Target, adenylate kinase from Mycoplasmatota: MAKVRRIMILGNSGCGKTTLAKQISEYERLPVYHLDRYFWGSDWVEKDIALFRSIVKGFIEEDEWILDGNYIHTLLEERLEKCDRVIFLDYSRVFSVYRVIKRYFIYRNSPRKDVCTNCPDKLSWSFIKWVWGFKTRVRPTLITVLSRMKSEGKDVLIFKNKRQLKQYMRKKYGRDLQKRRLDK

Starting design, a 91-residue minibinder: MDEEERERMKEEFLKALLRLIDELIKALEKAKSKKEAKEVLRKYYKKFQELLKKYIEEFGDDDDDEDVDGLKEFFEEIFEFFAELIKKMKE

The two are predicted to dock like this:
Amino acid sequence: MAKVRRIMILGNSGCGKTTLAKQISEYERLPVYHLDRYFWGSDWVEKDIALFRSIVKGFIEEDEWILDGNYIHTLLEERLEKCDRVIFLDYSRVFSVYRVIKRYFIYRNSPRKDVCTNCPDKLSWSFIKWVWGFKTRVRPTLITVLSRMKSEGKDVLIFKNKRQLKQYMRKKYGRDLQKRRLDK
Amino acid sequence: MDEEERERMKEEFLKALLRLIDELIKALEKAKSKKEAKEVLRKYYKKFQELLKKYIEEFGDDDDDEDVDGLKEFFEEIFEFFAELIKKMKE
């Protein structure tokens, strides 16, 4: 039985994809690629789409990876074909908006402002509307494709809220979490 | 009401919600004591409750409306968040 070595993590902005990717990377000892770091340029303009596609293509040819990011217009079918597991954080769009606002408020005066290169550090209506629009812009495609893949036997995990994700993580990694707390 | 018009009305509601959050933040920044900050939070709690009531009247008590459930959770989370921040203020 093949071990899970290639994982896709999908979800709206603010749902916690990056945190989850880092946690799984630590537990499974897998390299993690946060696709936002390769998509945005130094002056906050889109990178060359062909360059971004070639970078993503390189990642999925590796034996082990965690890909954090939706980018449904960039090699989605190839990424899904090569992955062993897909995790979709399918939280409500209102919760995603709340998480974006909360994060902005907590970190607006933080001395650590290195979340990502050239990402905006202010809250704007255009970004909130982008997060709000995930339900109509991105989610229908993801649900359609992931439902088909699950019916074909692909390992697809869909979580509707934080509680479901926490339960999964405790069940899957709970022994390791207990060891880490005891070793401190 | 068709789906596009319904979504447009929800966007207007989102704008109103964001306006209230901005007002709350600015009022909390002006508060000079823990007591004053608590009064600001209570004032805006009522305003958010009024906004939630308007949303439910417009879009109904439909059990299939995930955005209604999300707004109820949002309301609880944001006020718990600010209440905890106020507890950490100096008198």

The site was a largely helical surface, with the target's nonpolar and aromatic V94, Y98, I101, F105, I106, W125, I128 and W132 accompanied by its basic R93, R108, K129 and K135. The binder met it with helix 1, helix 3 and a loop. All structures were computed, and every change in binding reflects how a prediction rated the interface, not a measurement. Each step mutated the template, meaning the best design so far.

## Step 1: L14Q, L71F

With L14Q in helix 1 and L71F in helix 3, computed binding went down. L14 had rested against target W125, I128 and W132, and L71 against target V94. The variant could not be placed reliably. A polar amide probably suited that nonpolar cluster poorly, though the bulkier F71 may have contributed.

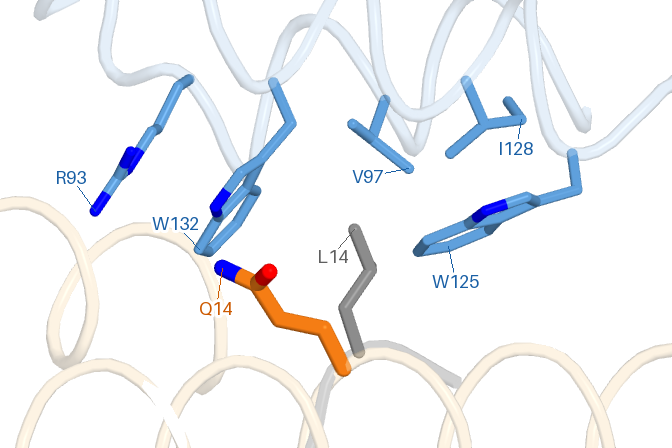
L14Q on the template's pose, with the old side chain gray, the new one orange, and target residues including W125, I128 and W132 blue. Only one of the repeated predictions is pictured each time, with dashes for its possible hydrogen bonds; the discussion ignores those that don't recur across predictions.

## Step 2: E11D, L14R

The helix 1 pair E11D and L14R ranked lower. E11 had formed a salt bridge with target K129, which the shorter aspartate might not reach, and arginine brought charge to a position facing two target tryptophans. No dependable pose emerged to support either explanation.

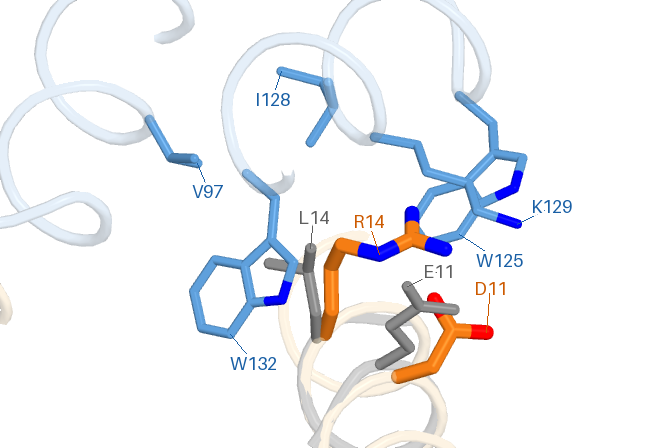
L14R and E11D on the template's pose, near target W125, K129 and W132.

## Step 3: F74D, E77L

F74D and E77L, both in helix 3, came out behind in the prediction. Both original residues had touched target Y98, and F74 also target V94. The new pose was uncertain, but burying a carboxylate in place of a ring would likely be costly.

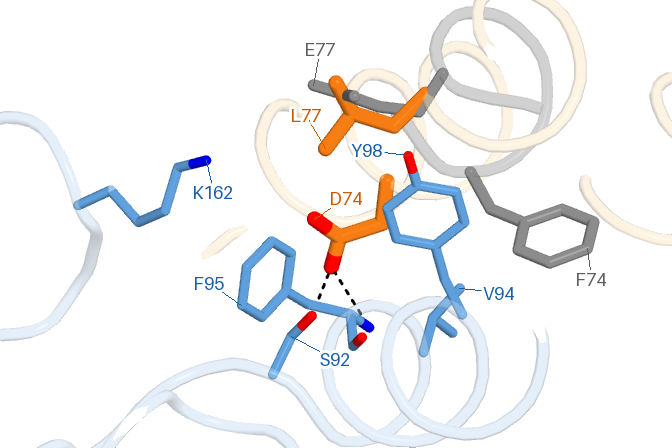
F74D and E77L near target V94, F95 and Y98.

## Step 4: E7K, F81Q

Combining E7K with F81Q lowered computed binding. In helix 1, E7 had paired with target R93 and hydrogen-bonded to W132; in helix 3, F81 had covered target K102, F105 and I106. Charge repulsion and lost nonpolar contact were both plausible causes, though the variant's placement was unresolved.

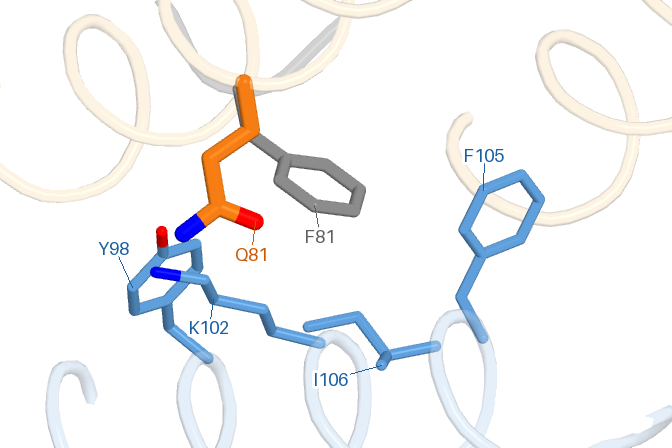
F81Q on the template's pose, beside target K102, F105 and I106.

## Step 5: K26D

The single mutation K26D ranked lower. K26, in helix 1, had made no consistent contact with the target, and the variant had no trustworthy pose, so contacts did not explain this. Aspartate's low helix propensity was one possibility.

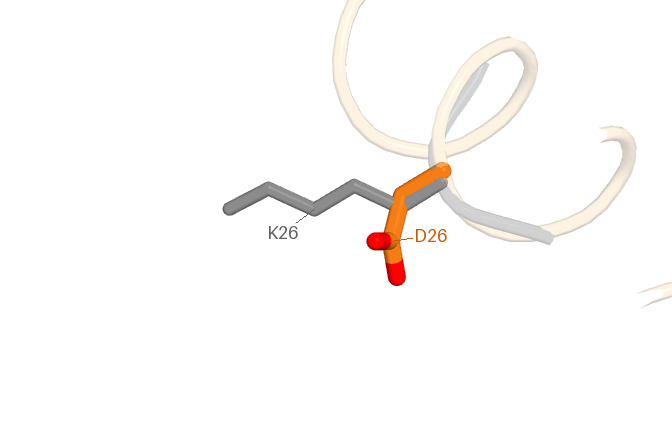
K26D on the template's pose, with no target residue near enough to draw.

## Step 6: L18K, D67E

L18K in helix 1 and D67E in the loop fell behind in the prediction. L18 had leaned on target W125 and I128, while D67 had made salt bridges with target R93 and K135. The pose became doubtful, perhaps because lysine put charge against a nonpolar patch, or because the longer glutamate fitted poorly.

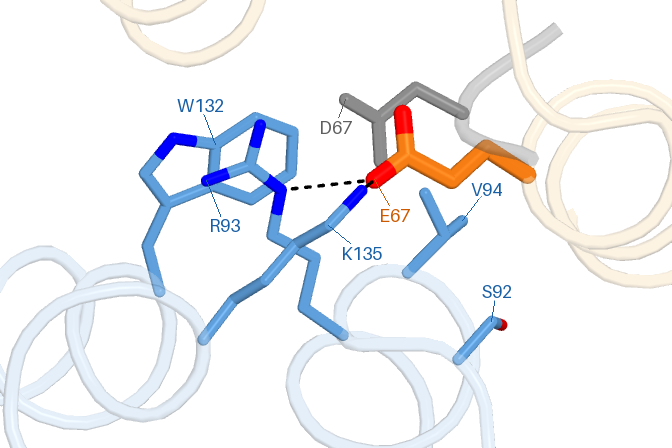
D67E near target R93, V94 and K135.

## Step 7: L14V, F81Y

L14V with F81Y left computed binding about the same, so the template stayed. V14 kept target W125 and W132 but lost I128, and Y81 kept only target F105. New contacts elsewhere, including binder I21 with target F105, may have compensated.

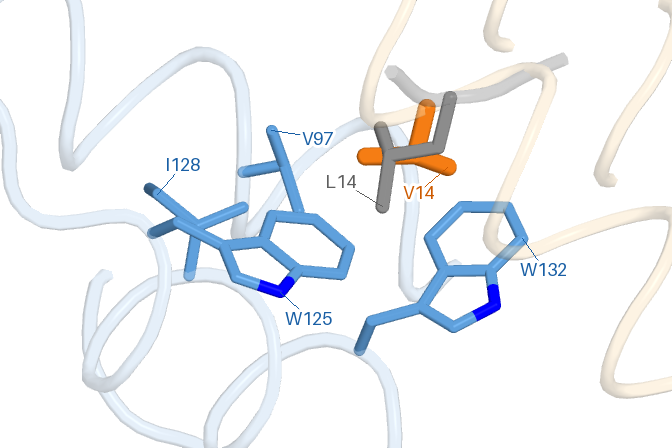
L14V among target W125, I128 and W132.

## Step 8: E7Q, F74I

The variant carrying E7Q and F74I ranked lower. Glutamine removed the charge that had paired with target R93, and branched isoleucine replaced the ring lying against target V94 and Y98. Either could have mattered, and the new contacts could not be established.

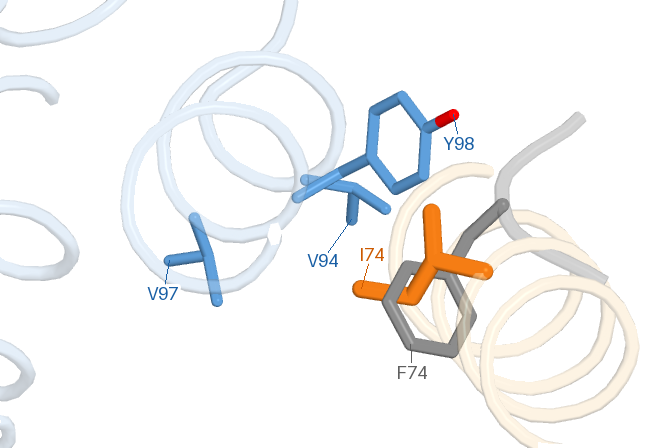
F74I beside target V94, V97 and Y98.

## Step 9: E66I, D67N

After the loop mutations E66I and D67N, computed binding dropped. E66 had only grazed target K160, whereas D67 had paired with target R93 and K135. Losing acidic groups beside these basic residues was a reasonable suspect, although the variant gave no clear pose.

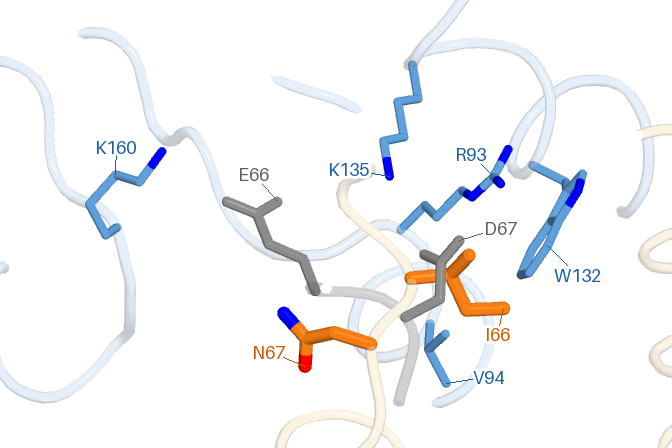
D67N and E66I on the template's pose, near target R93, K135 and K160.

## Step 10: K15E, E29H

K15E and E29H, both in helix 1, came out ahead in the prediction, and this variant replaced the starting design as the template. K15 had touched target W125 and E29 had paired with target R108, yet neither replacement held a steady contact. The contacts therefore left the gain unexplained.

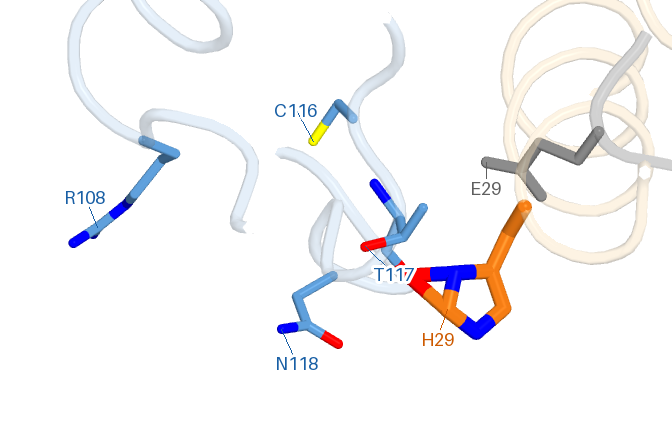
E29H near target R108, C116, T117 and N118.

## Step 11: D22N, F82L

Adding D22N in helix 1 and F82L in helix 3 raised computed binding, and both were kept. N22 brushed target L123, where D22 had lacked a partner. L82 settled against target F105, which F82 had only skimmed in the template. Binder K10, L18 and I25 also gained contacts with target W132, L123 and Y104, respectively, suggesting a closer fit along helix 1.

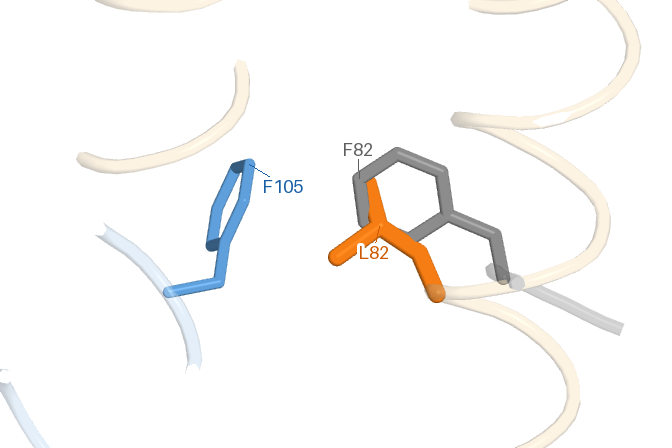
F82L beside target F105.

## Step 12: F74M, L85F

The helix 3 pair F74M and L85F ranked higher and entered the template. M74 retained target V94, Y98 and I101 and added V97, possibly because a flexible nonpolar chain followed the surface better than a ring. F85 reached target N109, whereas L85 had by then lost touch with the target. Neither mutation was tested alone.

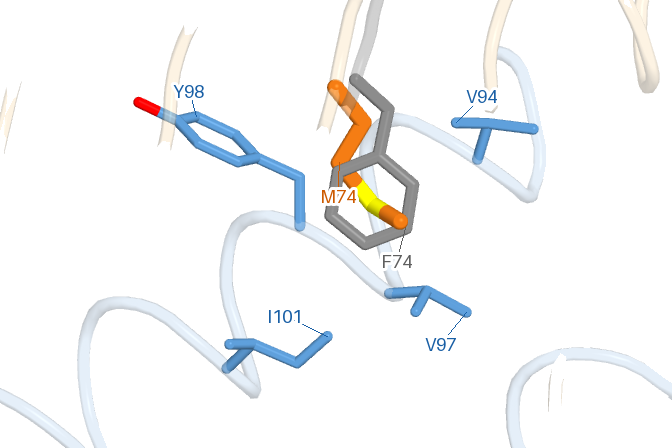
F74M among target V94, V97, Y98 and I101.

## Step 13: L18V

With L18V alone, computed binding went up, and valine was carried forward. V18 kept target W125 and I128 but gave up L123. A smaller nonpolar group may have eased crowding, though the contacts showed no clear reason.

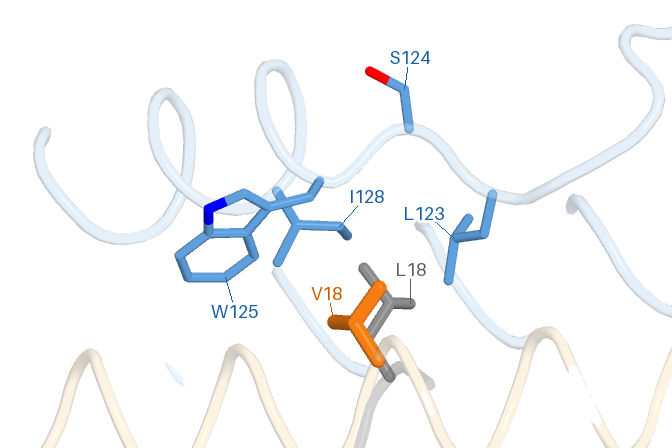
L18V near target L123, W125 and I128.

## Step 14: E77N, F85H

E77N and F85H ranked about level with the template and were not adopted. N77 still met target Y98 and H85 still met target N109, suggesting that these helix 3 positions tolerated some change in chemistry.

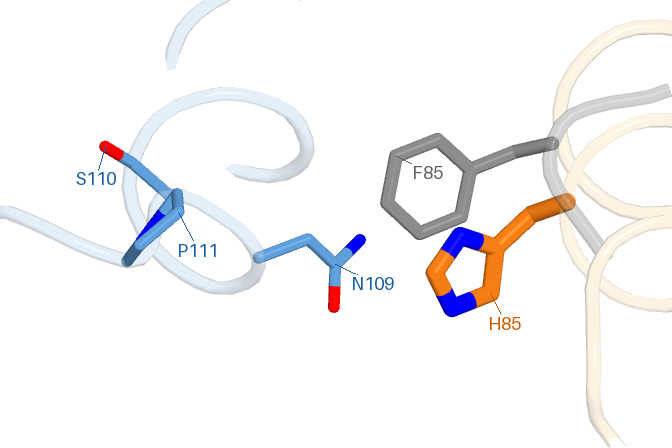
F85H beside target N109, S110 and P111.

## Step 15: E66R, F81L

E66R and F81L moved the design ahead in the prediction, and both were retained. Unlike the unengaged E66, R66 lay against target S92 and hydrogen-bonded to the backbone of target D90 and K160, despite that lysine's like charge. L81 kept target I106 but lost K102 and F105. The loop's salt bridges also shifted: binder D64 and D65 paired with target K135 and R93 as binder D67 let go. The loop may explain the gain, but its effect was not isolated.

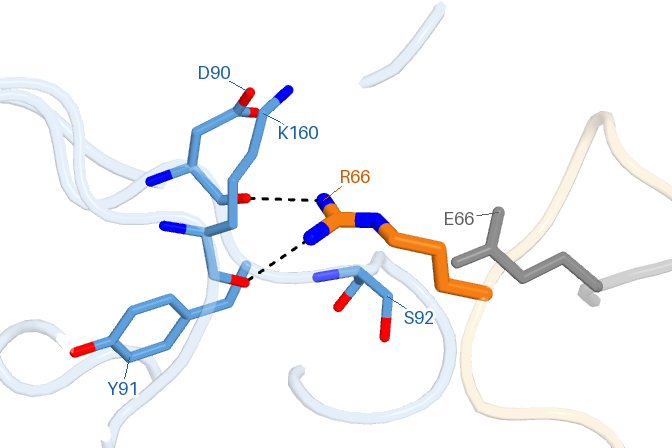
E66R near target D90, S92 and K160.

## What the predictions favored

The design from step 15 was the best overall, ranking far higher than the start: MDEEERERMKEEFLEALVRLINELIKALHKAKSKKEAKEVLRKYYKKFQELLKKYIEEFGDDDDDRDVDGLKEMFEEIFELLAEFIKKMKE

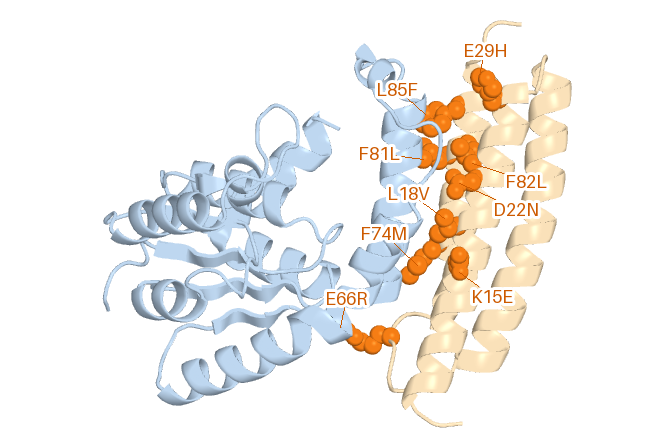
The final complex, with the target pale blue, the binder pale orange and the mutated side chains as orange spheres.

The predictions favored nonpolar side chains at binder positions 14 and 18, facing the target's W125 and I128 patch. Valine was tolerated at 14 and preferred to leucine at 18. Binder I21, I25, L71, M74, I78, L81 and L82 covered the target's helical face from V94 to I106. Aromatic rings were not required at 74, 81 or 82, although the variant with isoleucine at 74 ranked lower.

Around this core, the favored design set acidic E7, D64 and D65 against the target's R93 and K135 region, with D67 hydrogen-bonding to target S92 and with N22 and R66 reaching the target backbone. The predictions argued against polar or charged replacements at binder positions 14, 18 and 74, glutamine at 81, aspartate at 26, and loss of the acid at 7 or 67. Of these cautions, only the one at 26 rested on a single mutation.